Side-chain substitutions in a minibinder against a Methylobacterium DUF6883 protein

The target, a DUF6883 domain-containing protein from Methylobacterium: MRDRVPPRIVPPAKLTDYLLRLDHPVGGSKAAFFQALGFSDSHLDVITAALIAHPDHNPVAEIERDRWGTRCVVRCRIRTPDGRDPCILTVWIVPPNETDVRLVTAYPDELR

The starting binder, 70 residues long: NIIIVRKYKKELRSVIKEARALLQDDDGFADDMLIDLDYGIGQTDSASDLLKYINQAKAILKKLKIKAAQ

Modelled complex:
Amino acid sequence: MRDRVPPRIVPPAKLTDYLLRLDHPVGGSKAAFFQALGFSDSHLDVITAALIAHPDHNPVAEIERDRWGTRCVVRCRIRTPDGRDPCILTVWIVPPNETDVRLVTAYPDELR
Amino acid sequence: NIIIVRKYKKELRSVIKEARALLQDDDGFADDMLIDLDYGIGQTDSASDLLKYINQAKAILKKLKIKAAQ
């Protein structure tokens, strides 16, 4: 296997200041969702690994390319500490002048 | 009430559109938050959630307007 997969980046601040921050005015319901599944703001490595692995085990639902880069939406099961492994969506971006794939956001995927 | 929810979704889309028009190449964080808010429109029918999203989008728009004036 000669091809290198660009690293997937989950900025730690996105976890501590948004996705796991229960009192965030916009993201607090997401934080409640992730923490109810067993993710913790005291073990960021666990949720980081789960989010990074999400695109490896699930199909890409959407790809969009524009002047901001390439955005990919990945849907469905994420491995969680409580073992429920629910469906989420994750949104990733590769900006035009960068090689790293960076997490934009994650949402519960309650549509199915 | 569904009329209020429709009004807030329309307002949120409008604020996001205005904010995205002001993005400069170094506004990647603002773009991330605007993308997040746009996905949020499809994830809720709560008027109180949508109002929170509108307030966040307007805060981003205000910061972008200040930056554009420099």

The target site includes strands bearing hydrophobic residues (V73, L89, V91, V104, Y107) and arginines (R71, R102). Its loops supply Y18, V26, R67 and W68, and a helix supplies K30. The binder lays its second helix against the strands, while its third meets target V26. All structures and outcomes here are computed, and none has been measured in an experiment.

Each mutant makes one substitution in the binder and is compared with the best design so far, on which it is built. Only substitutions that improve the prediction are carried forward.

Does D31N make this binder stickier to the target?

Prediction: Yes, far stickier, and D31N is carried forward. In the second helix, aspartate and asparagine both rest against target W68. The amide keeps the shape but drops the negative charge, which may suit an aromatic neighbour better. Elsewhere, binder R20 no longer sits near the like-charged target R71, which may also help.

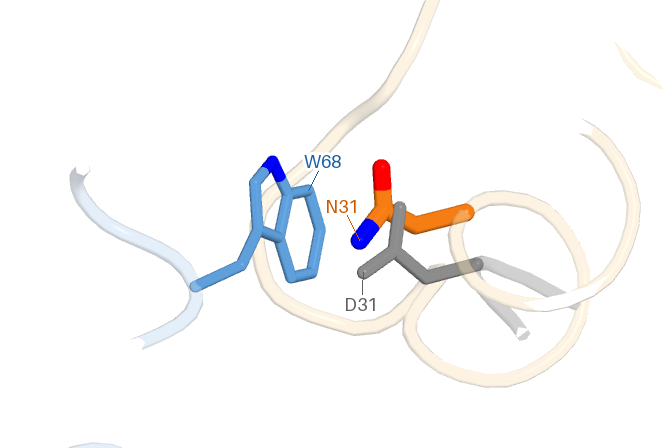
D31N beside target W68, with the old side chain gray, the new one orange and the target blue. Throughout, dashed lines are the polar contacts of just the one model drawn; a bond that most other predictions lack is treated as absent in the text.

Does the L23Y mutant bind the target less well than the best design so far?

Prediction: No, about as well, so L23 stays. This loop leucine leans on target W68 and forms a backbone hydrogen bond with target R67. Tyrosine keeps only the W68 contact. Binder R20 and M33 gain packing on target W68 and Y18, respectively, but R20 again approaches target R71, so gains and losses may cancel.

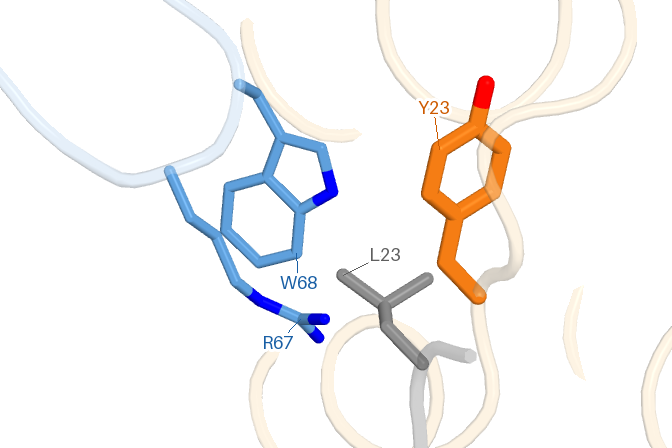
L23Y with target R67 and W68.

How does D36N alter the way the binder recognises the target?

Prediction: Recognition worsens greatly. From the second helix, D36 nestles against and hydrogen-bonds to target Y18, T105 and Y107, and forms a salt bridge with target K30. Asparagine retains this network, except that the salt bridge becomes a hydrogen bond. Since the shape hardly changes, the negative charge is probably what matters.

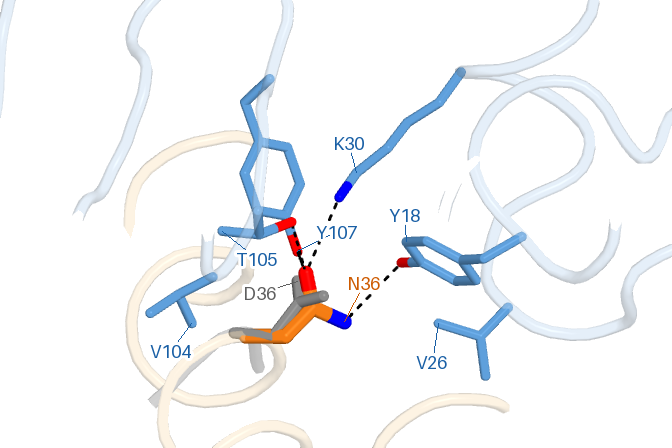
D36N among target Y18, K30, T105 and Y107.

Is binding to the target preserved, improved, or reduced following I35P?

Prediction: Sharply reduced. Binder I35 lies against target R71 and V104. The proline mutant cannot be placed reliably on the target, so its contacts are unknown. Proline lacks the backbone hydrogen that a helix needs, and it plausibly distorts the second helix right beside D36.

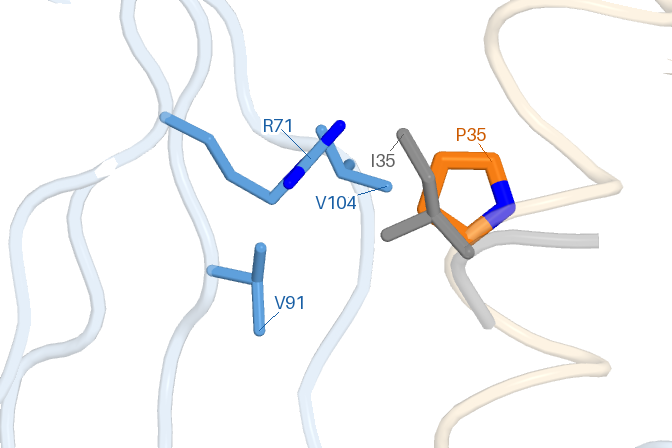
I35P with target R71, V91 and V104.

Does Q56Y make the binder stickier?

Prediction: Yes, stickier, and Q56Y joins D31N in the best design so far. Glutamine in the third helix touches target V26, whereas tyrosine also reaches H24 and P25 in the same loop. The benefit could come from the broader packing or simply from removing a glutamine that suits this spot poorly.

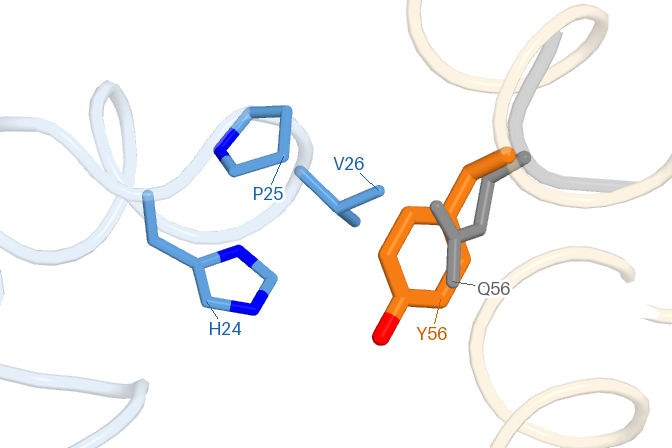
Q56Y beside target H24, P25 and V26.

Does the I35T mutant bind less well than the best design so far?

Prediction: No, about as well, and I35 is retained. Threonine keeps the contact with target V104 but gives up target R71, while binder N31 gains a hydrogen bond to target W68. A smaller, more polar side chain seems acceptable here, provided the backbone can stay helical.

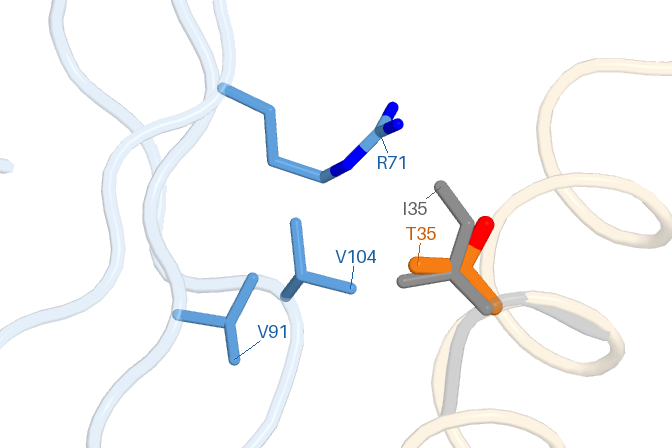
I35T with target R71, V91 and V104.

How does N55K alter recognition of the target?

Prediction: Recognition is essentially unchanged. Neither asparagine nor lysine makes a lasting contact with the target from this third-helix position. The added length and positive charge probably have nothing to act on.

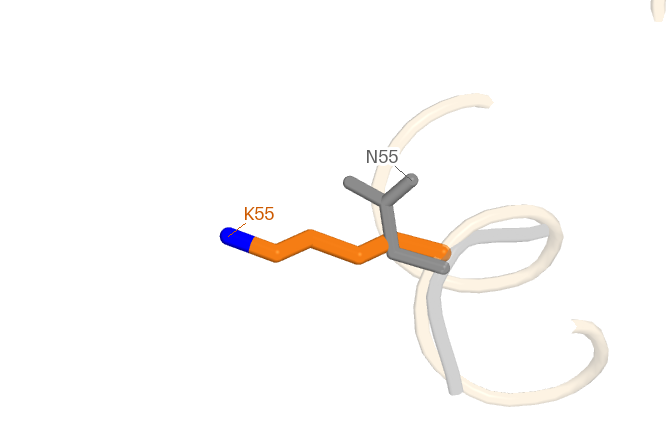
N55K, with no target residue near enough to draw.

Is binding preserved, improved, or reduced following N31M?

Prediction: Reduced. Methionine rests on target W68, as asparagine does, but other contacts shift. The salt bridge from binder D25 to target R67 disappears, as does the packing of binder Q43 on target L89. Binder R20 pairs with target D66 but also nears the positive target R71. The long side chain may nudge the binder into a poorer fit.

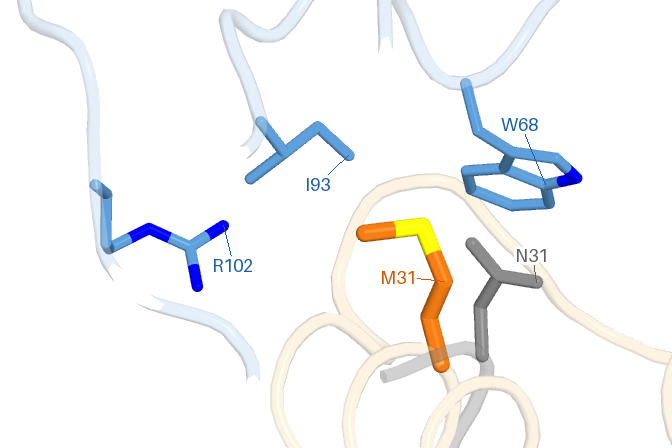
N31M with target W68, I93 and R102.

Does N31I make the binder stickier to the target?

Prediction: No, about equally sticky, so N31 stays. Isoleucine also sits against target W68, which suggests that the amide is dispensable. Taken together, the variants at position 31 point to a compact, uncharged side chain: aspartate brings a charge, and methionine may be too long.

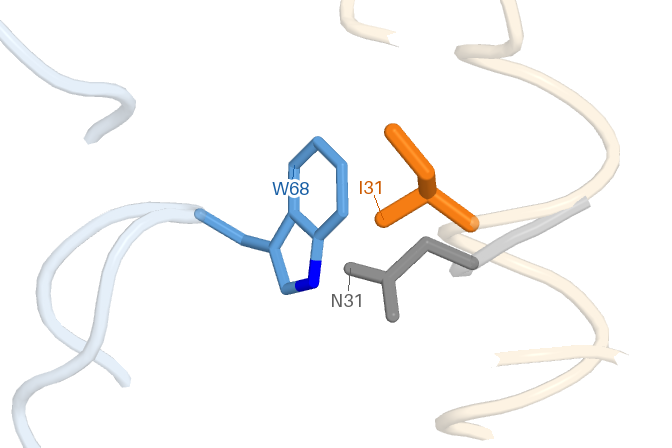
N31I beside target W68.

Does the L23W mutant bind less well than the best design so far?

Prediction: Yes, less well. Tryptophan still meets target W68 but loses the backbone hydrogen bond with target R67. Tyrosine loses that bond at no net cost, so the likelier cause is wider disruption by the bulkier ring. Binder D25 loses its salt bridge to target R67, and binder Q43 lets go of target L89 and the P108 backbone.

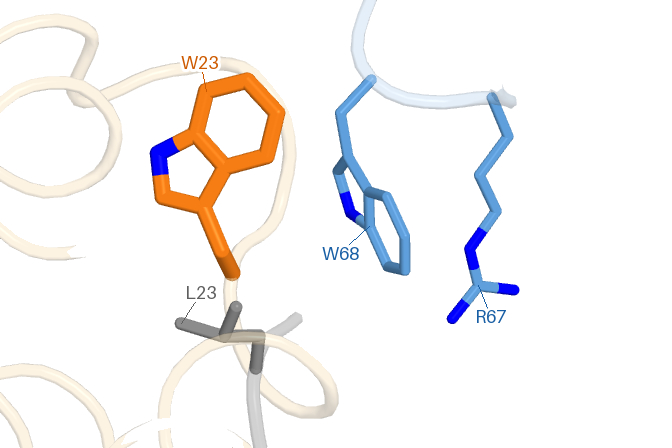
L23W with target R67 and W68.

How does D27L change the way the binder recognises the target?

Prediction: Recognition worsens. This loop aspartate only grazes target W68, and leucine finds no stable partner. Elsewhere, binder D25, Y39 and Q43 lose their respective contacts with target R67, Y107 and L89, while binder R20 gains a salt bridge to target D66 and approaches target R71. Aspartate may help shape the loop in a way that positions other residues.

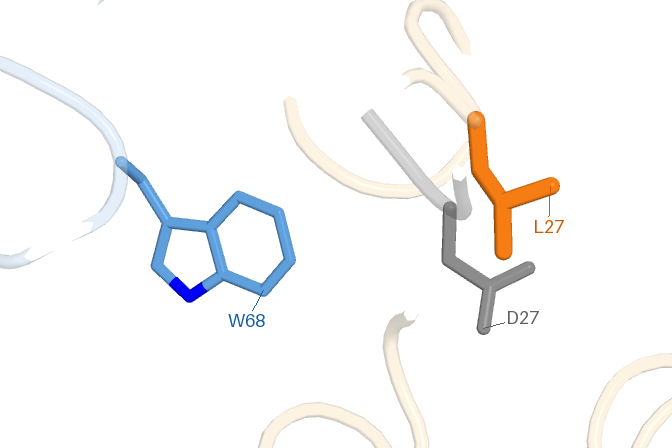
D27L near target W68.

Is binding preserved, improved, or reduced following Q43L?

Prediction: Preserved, and Q43 stays. Late in the second helix, glutamine lies against target L89 and Y107 and hydrogen-bonds to target D109 and the P108 backbone. Leucine keeps only Y107, while binder M33 picks up target V26. The polar contacts appear dispensable, or else the new packing offsets their loss.

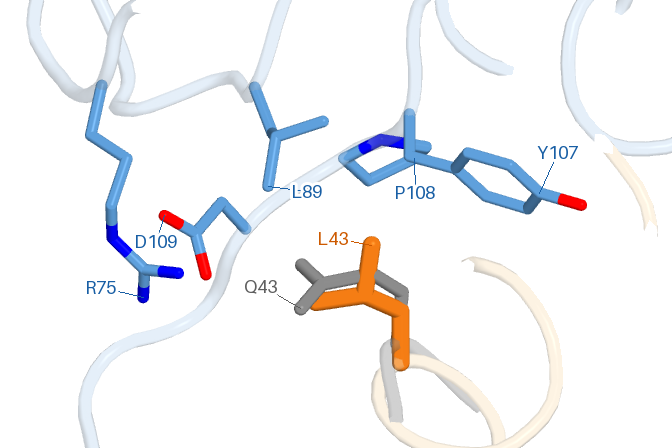
Q43L with target L89, Y107, P108 and D109.

Does Q43V make the binder stickier?

Prediction: No, far less sticky. Valine keeps target Y107 and loses the same partners as leucine, so contacts alone do not explain the gap. Valine is shorter, branches next to the backbone and favors helices less than glutamine or leucine does. Any of these could matter at this position.

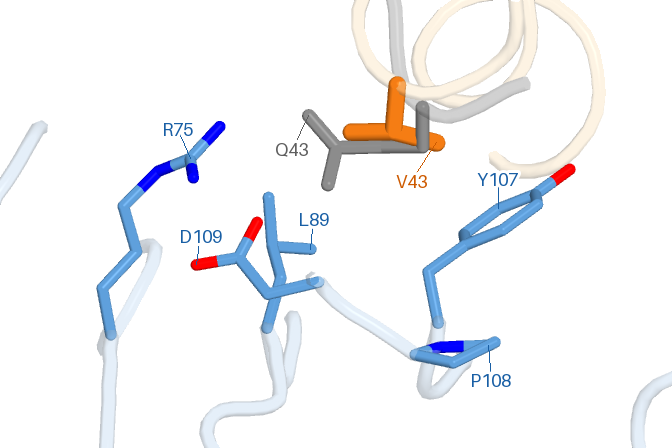
Q43V with target L89, Y107, P108 and D109.

Does the Y56G mutant bind less well than the best design so far?

Prediction: No, it binds better, and glycine is carried forward in place of tyrosine. The ring's packing on target H24, P25 and V26 shrinks to a faint brush with V26. Binder L37 also leaves target V26, and binder G40 loses its backbone hydrogen bond with target Y107. These losses do not account for an improvement. Perhaps glutamine fits awkwardly, tyrosine fits better, and having no side chain lets the third helix settle best.

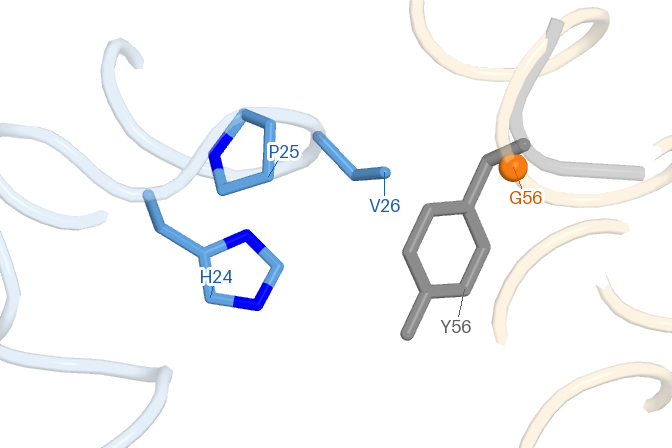
Y56G beside target H24, P25 and V26.

How does Y39V alter recognition of the target?

Prediction: Recognition is about the same, and Y39 remains. This second-helix tyrosine covers target V73, L89, V91 and Y107 and hydrogen-bonds to target R71. Valine reaches only V91 and Y107. Modest hydrophobic contact may be all that this patch requires.

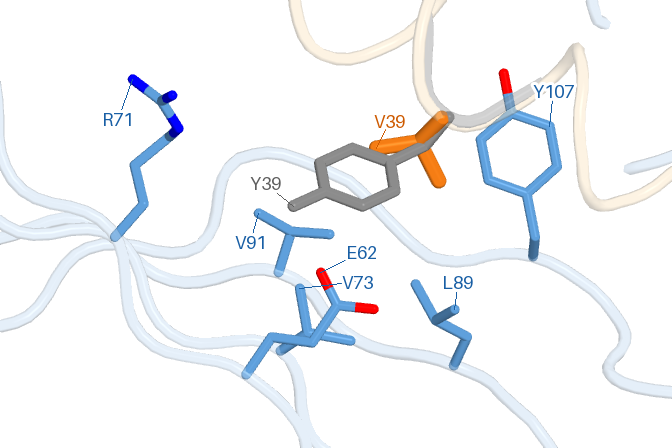
Y39V among target R71, V73, L89, V91 and Y107.

Is binding preserved, improved, or reduced following E18K?

Prediction: Preserved. Neither glutamate nor lysine at this first-helix position engages the target consistently, which probably explains why reversing the charge matters little. Binder Y39 gains a hydrogen bond to target E62, without evident benefit.

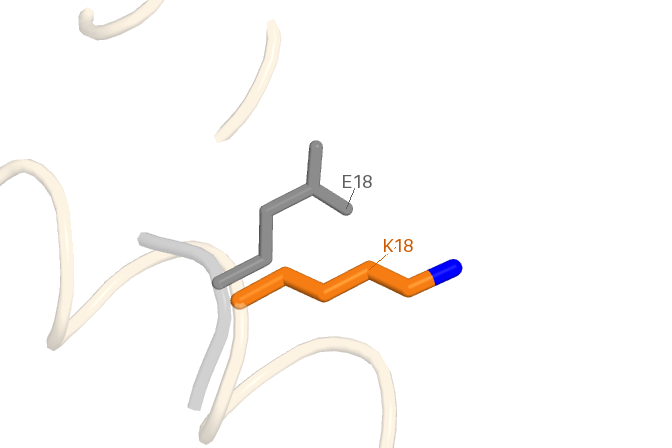
E18K, with no target residue near enough to draw.

Does G28S make this binder stickier to the target?

Prediction: No, about equally sticky, so G28 stays. Early in the second helix, glycine only skims target W68, while serine makes fuller contact. The added surface is presumably too small to make a difference.

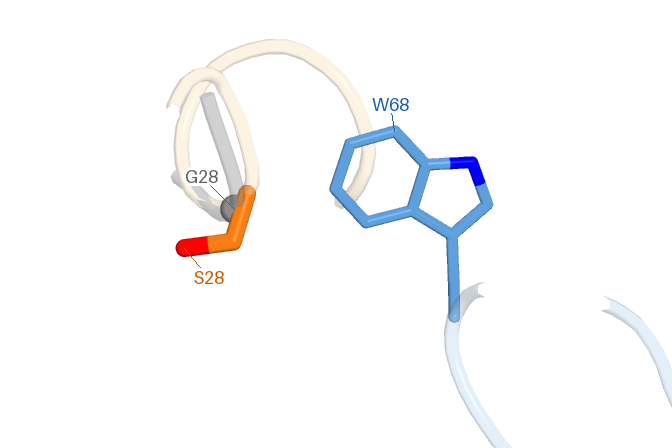
G28S beside target W68.

The best design overall carries D31N and Q56G, the latter reached by way of tyrosine: NIIIVRKYKKELRSVIKEARALLQDDDGFANDMLIDLDYGIGQTDSASDLLKYINGAKAILKKLKIKAAQ

It is predicted to bind far better than the starting design, and its interface is modelled with confidence.

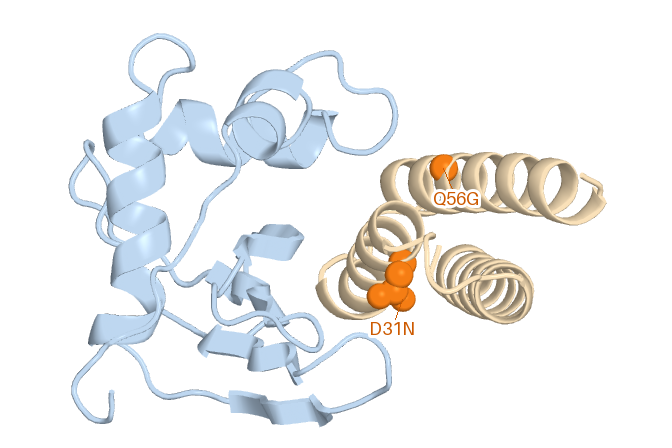
The whole final complex, with the target pale blue, the binder pale orange and the side chains that differ from the start as orange spheres.

The predictions favor a binder that lays an unbroken helix across the target's strands, with an aspartate at position 36 to pair with target K30 and hydrogen-bond to target Y18, T105 and Y107. At binder position 31, against target W68, they prefer a compact, neutral residue such as asparagine or isoleucine. Binder positions 35 and 39 cover the hydrophobic strand surface and accept threonine and valine, respectively, when changed singly. Position 43 takes glutamine or leucine against target Y107, and glycine is the best residue tried at 56.

Around this core, the predictions favor keeping binder L23 and D27 in the loop near target W68, although tyrosine is tolerated at 23. The final model also has salt bridges from binder D25 and D32 to target R67 and R102, respectively, a hydrogen bond from binder D49 to target S29, and binder Y53 against target V26 and Y107. No mutant tests those positions directly.

The substitutions to avoid, as modelled, are above all asparagine at 36, proline at 35 and valine at 43, along with a return to aspartate at 31. Methionine at 31, tryptophan at 23 and leucine at 27 carry smaller but clear predicted costs.